Interviewer: The target is a DUF4258 domain-containing protein from Hymenobacter: MVCVSLELIAHVLQRLFTRGISVADVEETIHQGSIIKRYDDDKPFPSVLLLHFVLERPLHPVVAQDPATGICVAVTVYEPDPLLWNADFTEKIRT

The starting minibinder is: MSKLKKAVRKAIEEKIKEAKENGIKEVTLYVRVEEGGVIIAMQDENGNVDYFFVGEDYNEEDYDTPLLEFSRAVDSEEKLEKALKKIYKKL

Predicted structure:
Amino acid sequence: MVCVSLELIAHVLQRLFTRGISVADVEETIHQGSIIKRYDDDKPFPSVLLLHFVLERPLHPVVAQDPATGICVAVTVYEPDPLLWNADFTEKIRT
Amino acid sequence: MSKLKKAVRKAIEEKIKEAKENGIKEVTLYVRVEEGGVIIAMQDENGNVDYFFVGEDYNEEDYDTPLLEFSRAVDSEEKLEKALKKIYKKL
């Protein structure tokens, strides 16, 4: 996906630091990653779940984008748990 | 339990206070309640949005929870309490 700019809120930045994920890893995921889920009805702006592998680690950000400005906000960023997701990290395992 | 409810109130009150100091009169809160926490987007009357999170150990991997929407004047304590009561029921 293409963002005019990327904003990371304070809570996301704190979690990136404690989890060893860089802002560059998030930017790489947004630019090169695959959209695996769309939240077109999300408010205030539509959002997407992305997937990318950075140094063989799967990364899942949820990114909201203001359609009027093209500005993106990373709402969450995490490394998906292989016990909760399929081998491709594209779908959650049914409980 | 009451720790998370107090944190949610404090975070919303602080953000509303900031909006009021900047001359904003009305905000809309978009709240997604997760297990162990909440994700909040506060949109002001000019369309600017502030996203923030309250909680400690929530399941980030389940973003599908229902979205709650509240609009309120920044100086209306009654509308704040109504919004908080609905959020608390989901916590």

Every structure and outcome here is a computed prediction, not a laboratory measurement.

The first step puts E61Q and R72I into the binder. E61 lies against target Y78, P80 and W85 and hydrogen-bonds to D81, W85 and K92, while binder R72 has no lasting contact. What happens to binding?

Designer: Predicted binding increases, and both substitutions carry forward. In its loop, Q61 keeps the bond to target W85 and rests against Y78 and L84. I72 makes no lasting contact, but neither substitution can be credited alone.

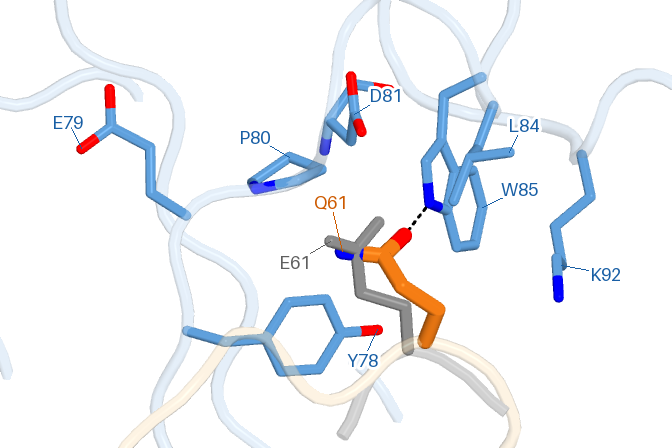
E61Q beside target Y78, L84 and W85, with the old side chain gray, the new one orange and target residues blue. Throughout, dashed lines are the polar contacts of just the one model drawn; the description keeps to bonds found in a majority of the models.

Interviewer: Y30, on the binder's first strand, leans on target K43 and P44. Is Y30M worse than the running best?

Designer: Yes, it is predicted to be worse. Methionine reaches the same residues, but binder Y51 loses target F45. The flat ring may support this patch better than a flexible chain.

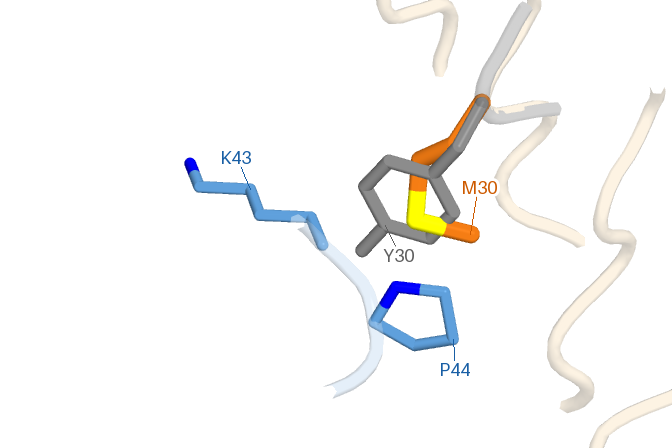
Y30M beside target K43 and P44.

Interviewer: Binder loop residue D64 forms a salt bridge with target K37. Is binding stronger or weaker with D64V?

Designer: Neither; it is modelled as about equal. Valine loses the bridge and the binder shifts, its E60 pairing with target R15 and R19, which may compensate.

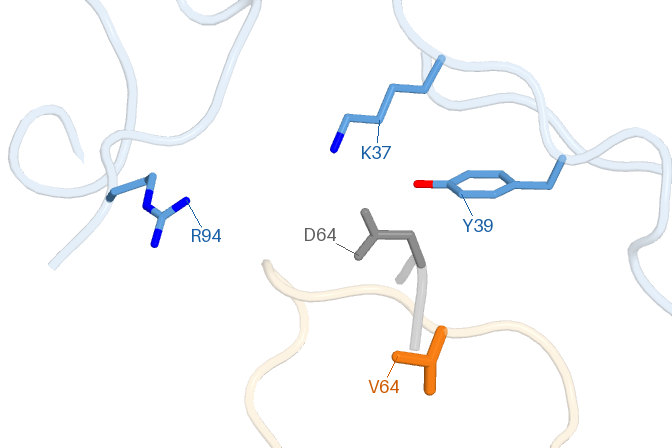
D64V with target K37, Y39 and R94.

Interviewer: A41, on the binder's second strand, touches target P44. Would A41E bind better or worse?

Designer: Worse, in the prediction. Glutamate still touches P44, but binder Y51 loses target P44 and F45. The larger, charged side chain probably disturbs that nonpolar packing.

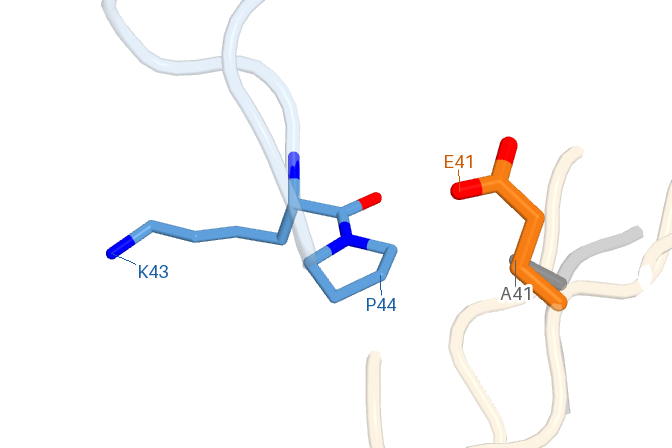
A41E beside target K43 and P44.

Interviewer: Binder F52 grazes target I9, and binder E60 makes a backbone hydrogen bond to target Y78. What happens with F52W and E60K?

Designer: Predicted binding stays put. W52 still only grazes I9, and K60 skims target L84 and K92. Tolerating a charge reversal suggests that the acid at 60 is dispensable.

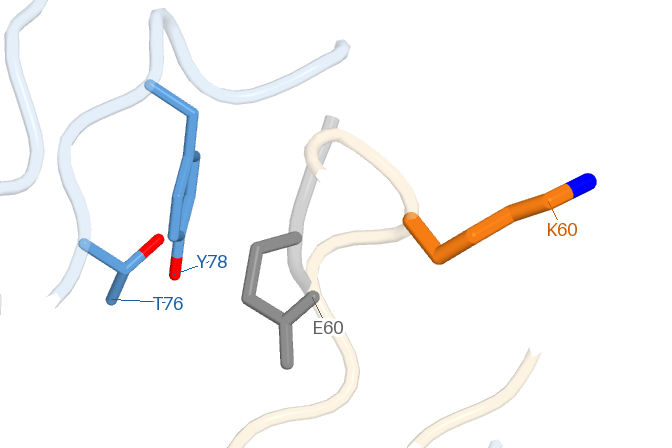
E60K with target T76 and Y78.

Interviewer: N59, in the binder's loop, brushes target R15, R19, Y78 and E79. Is N59D worse?

Designer: No, it is predicted to be equivalent. Aspartate gains a salt bridge to target R19, perhaps repaying little more than the cost of shedding water.

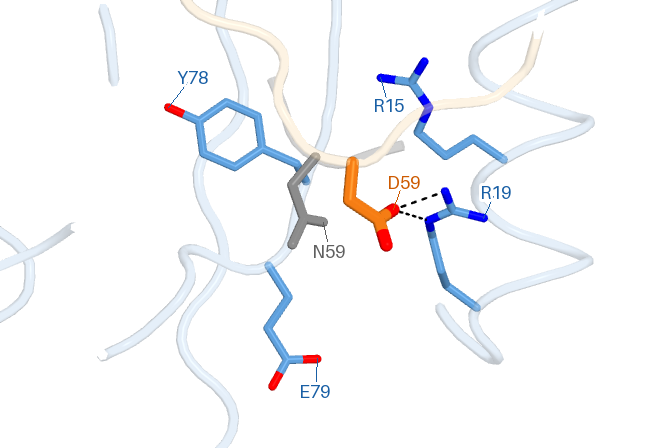
N59D with target R15, R19, Y78 and E79.

Interviewer: Y51, on the binder's third strand, nestles against target P44, F45, V73 and V75. Binder loop residue Y63 meets target Y39 and V62. With Y51L and Y63L, stronger or weaker?

Designer: Predicted binding is far weaker. L51 reaches only target I9 and V73, while L63 trades target Y39 for V75. Leucine seems unable to cover what the rings do, though the loss cannot be divided between them.

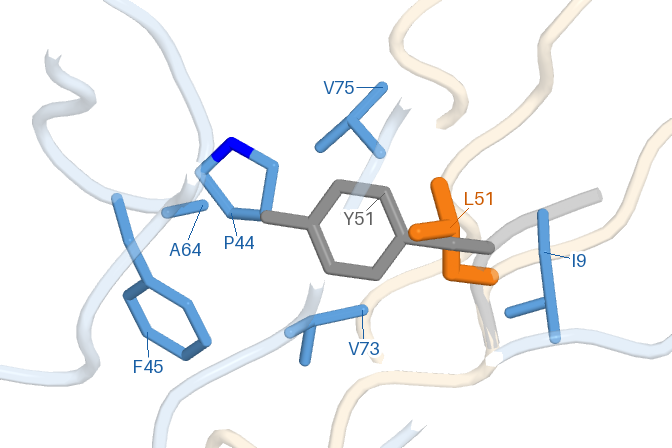
Y51L with target I9, P44, F45, V73 and V75.

Interviewer: Back to binder E60 and its backbone bond to target Y78. Would E60F bind better or worse?

Designer: Neither; the prediction is about the same. Phenylalanine settles against target T76 instead, apparently an even exchange.

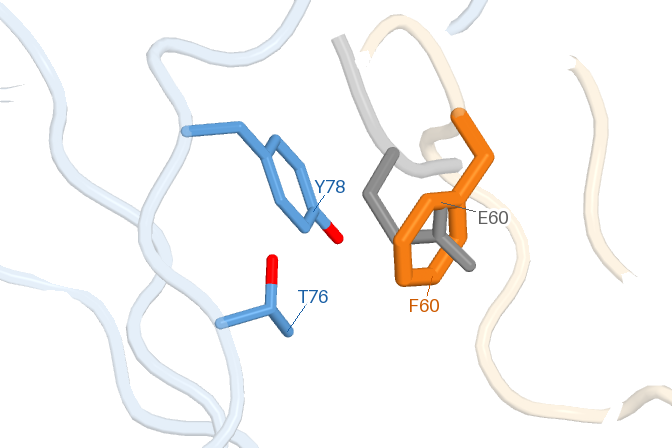
E60F beside target T76 and Y78.

Interviewer: Q43, on the binder's second strand, skims target P44, and binder Y63 meets target Y39 and V62. What do Q43W and Y63V do?

Designer: Predicted binding decreases. W43 lies against target P44 and F45, but V63 keeps only target Y39, and binder E69 loses its bridge to target K43. Losing the ring at 63 may be responsible, though the tryptophan could also hurt.

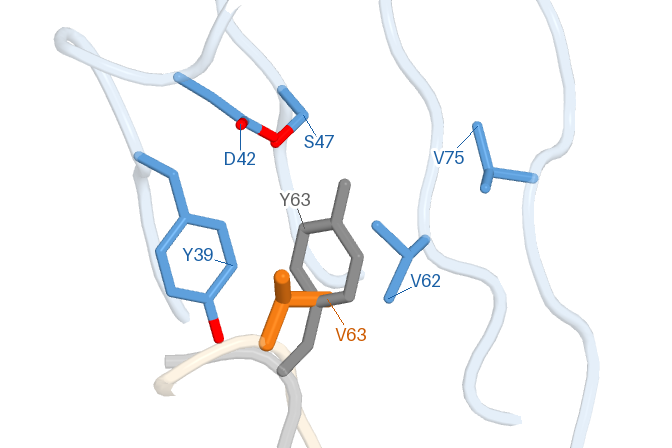
Y63V with target Y39, D42, S47 and V62.

Interviewer: Y51I replaces the ring on target P44, F45, V73 and V75, and E69N replaces the fourth-strand acid paired with target K43. Is this variant worse?

Designer: Yes, it is computed to be worse. I51 touches only target I9 and V73, and N69 loses the bridge. Either loss could contribute.

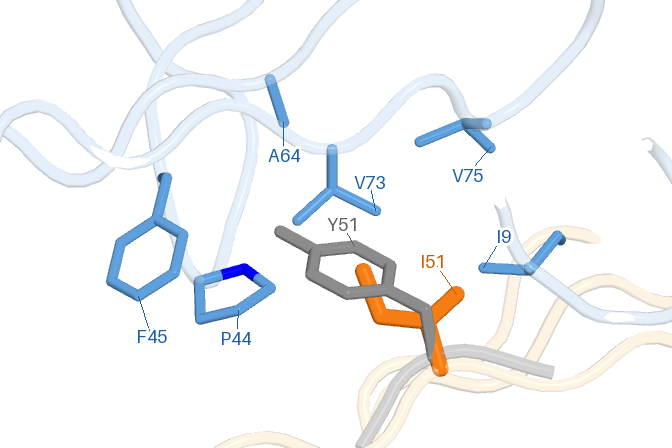
Y51I with target I9, P44, F45 and V73.

Interviewer: Binder E60 bonds through its backbone to target Y78, and binder Q61 contacts target Y78, L84 and W85. With E60A and Q61A, stronger or weaker?

Designer: Neither; predicted binding is about equal. A60 merely brushes target R15 and Y78, and A61 target Y78 and W85. For all their contacts, the longer side chains seem to add little.

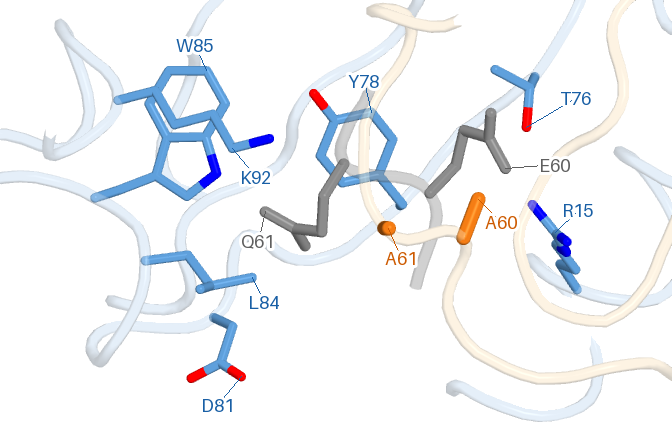
E60A and Q61A with target R15, Y78, L84 and W85.

Interviewer: Q43E changes the residue skimming target P44, and Y51A the ring spanning target P44 to V75. Better or worse?

Designer: Far worse, by prediction. E43 still skims P44, and A51 hardly reaches target I9. The nonpolar patch is probably left uncovered, and a nearby charge may add to the cost.

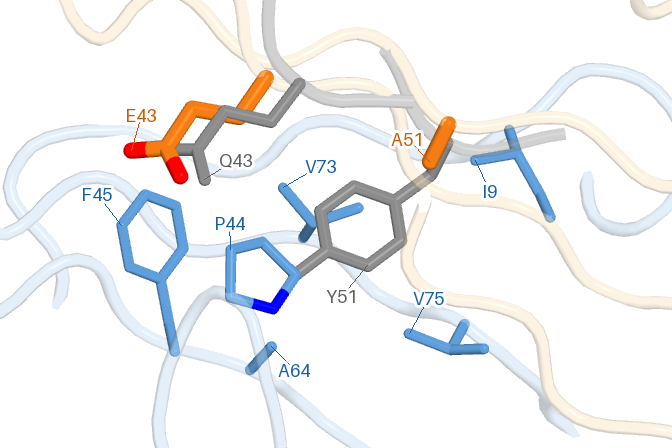
Y51A and Q43E with target I9, P44, F45, V73 and V75.

Interviewer: Y51F changes that same ring, and F53Y changes its strand neighbour, which rests on target H11. What happens?

Designer: Modelled binding stays put. F51 keeps target P44, F45, V73 and V75 and adds A64, while Y53 stays on H11. This suggests that position 51 needs the ring more than the hydroxyl.

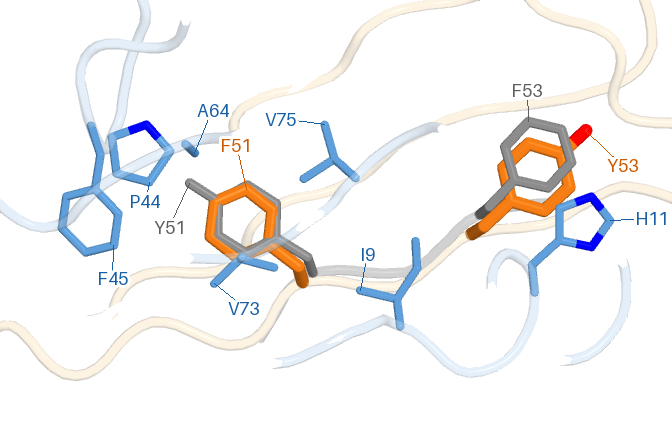
Y51F and F53Y with target H11, P44, F45, A64, V73 and V75.

Interviewer: The running best still has Y51 on that patch, and its loop residue E56 has no lasting contact. Is Y51V with E56D worse?

Designer: Yes, the prediction is worse. V51 touches only target I9, and D56 grazes target R15. Valine is probably too short to span the patch.

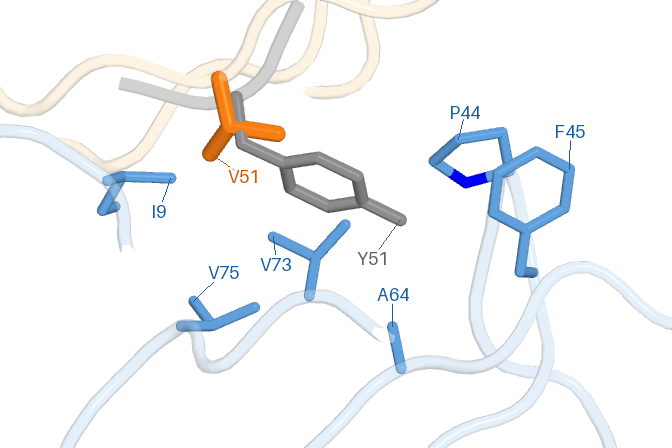
Y51V with target I9, P44, F45, V73 and V75.

Interviewer: Binder loop residue D57 forms a salt bridge with target R15. Is D57Y stronger or weaker?

Designer: Neither; it is predicted to be about equal. Tyrosine only brushes R15, but binder E60 picks up target R19, so the loop's acids may cover for one another.

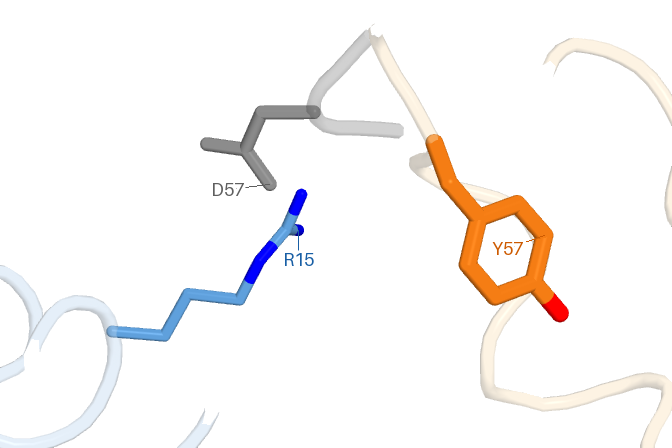
D57Y beside target R15, with the old binder laid onto the new pose.

Interviewer: R32, on the binder's first strand, pairs with target D42. Would R32L, together with Y51V at the nonpolar patch, bind better or worse?

Designer: Far worse, as modelled. L32 loses the salt bridge, and V51 reaches only target I9 and V73. The drop exceeds that of the earlier valine variant, hinting that R32 matters, although that variant also carries E56D.

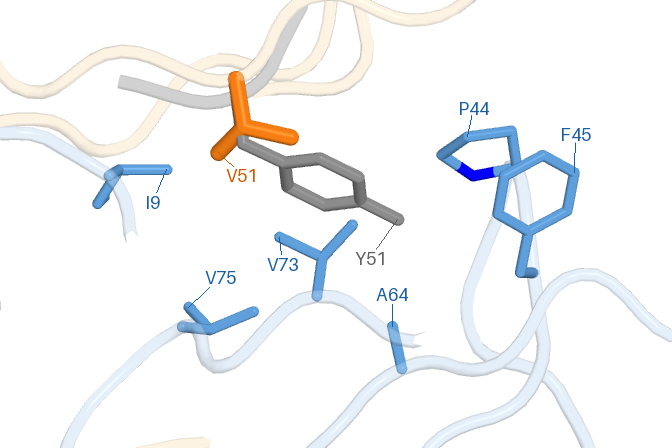
Y51V with target I9, P44, F45, A64, V73 and V75.

Interviewer: Binder Q61 rests on target Y78, L84 and W85 and hydrogen-bonds to W85. What does Q61P do?

Designer: Predicted binding holds level. Proline sits against target T76 and Y78, while binder E60 bonds to target W85 and the D81 backbone, possibly standing in for the glutamine.

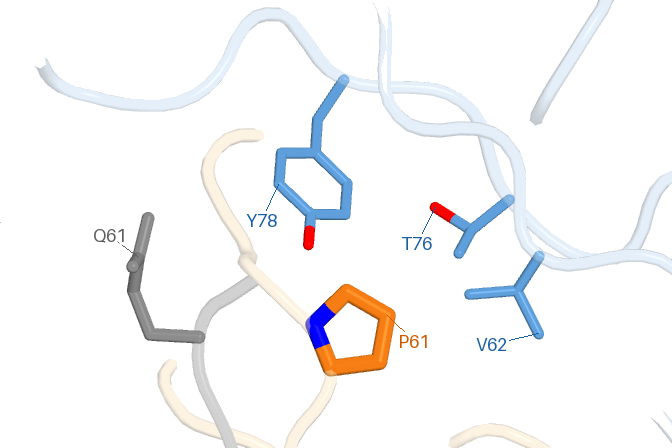
Q61P with target V62, T76 and Y78, with the old binder laid onto the new pose.

Interviewer: Binder A41 and Y51 both touch target P44, and the tyrosine also covers F45, V73 and V75. Is A41F with Y51F worse?

Designer: Yes, it is expected to bind worse. F41 takes up target P44 and V75, while F51 loses P44 and F45 and lies on I9, V73 and V75. Since F51 is tolerated alongside F53Y, crowding from position 41 is the likely cause.

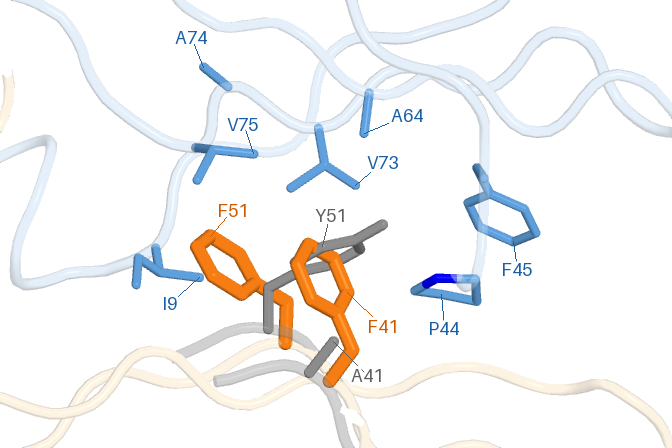
A41F and Y51F with target I9, P44, F45, V73 and V75.

Interviewer: E34, on the binder's first strand, has no lasting target contact. With E34F, stronger or weaker?

Designer: Stronger in the prediction, and it becomes the running best. F34 has no lasting contact either. Elsewhere, binder Y51 gains target A64, binder E60 pairs with target R19 and binder D64 meets target Y39, while some contacts with target R15 and K43 disappear. These changes do not clearly explain the gain.

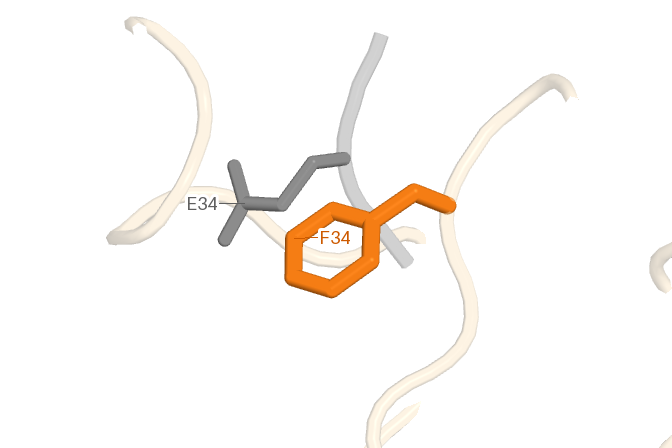
E34F, with no target residue close enough to be drawn.

Interviewer: Which design is best overall?

Designer: The one carrying E34F, E61Q and R72I. It is predicted to bind far better than the start, with a confidently modelled interface: MSKLKKAVRKAIEEKIKEAKENGIKEVTLYVRVFEGGVIIAMQDENGNVDYFFVGEDYNEQDYDTPLLEFSIAVDSEEKLEKALKKIYKKL

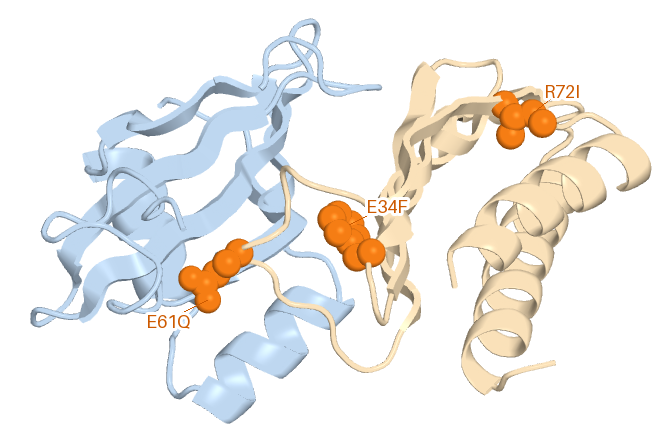
The final complex, with the target pale blue, the binder pale orange and the side chains that differ from the start as orange spheres.

Interviewer: What does this target want from a binder?

Designer: Above all, the predictions favor tyrosine or phenylalanine at binder position 51, spanning target P44, F45, V73 and V75. Every variant with an aliphatic residue there fares worse, though each carries a second substitution. They also favor a small residue at 41, where bulk or charge seems to displace that ring, and tyrosine over methionine at 30. Paired substitutions suggest, less firmly, keeping binder Y63 against target Y39 and V62, and binder R32 opposite target D42.

Binder loop positions 57, 59, 60, 61 and 64 tolerate change, and an extra salt bridge there brings no clear predicted gain. The predictions favor F34, and Q61 with I72, for reasons the contacts leave open. What they most consistently disfavor is removing or crowding the ring at 51.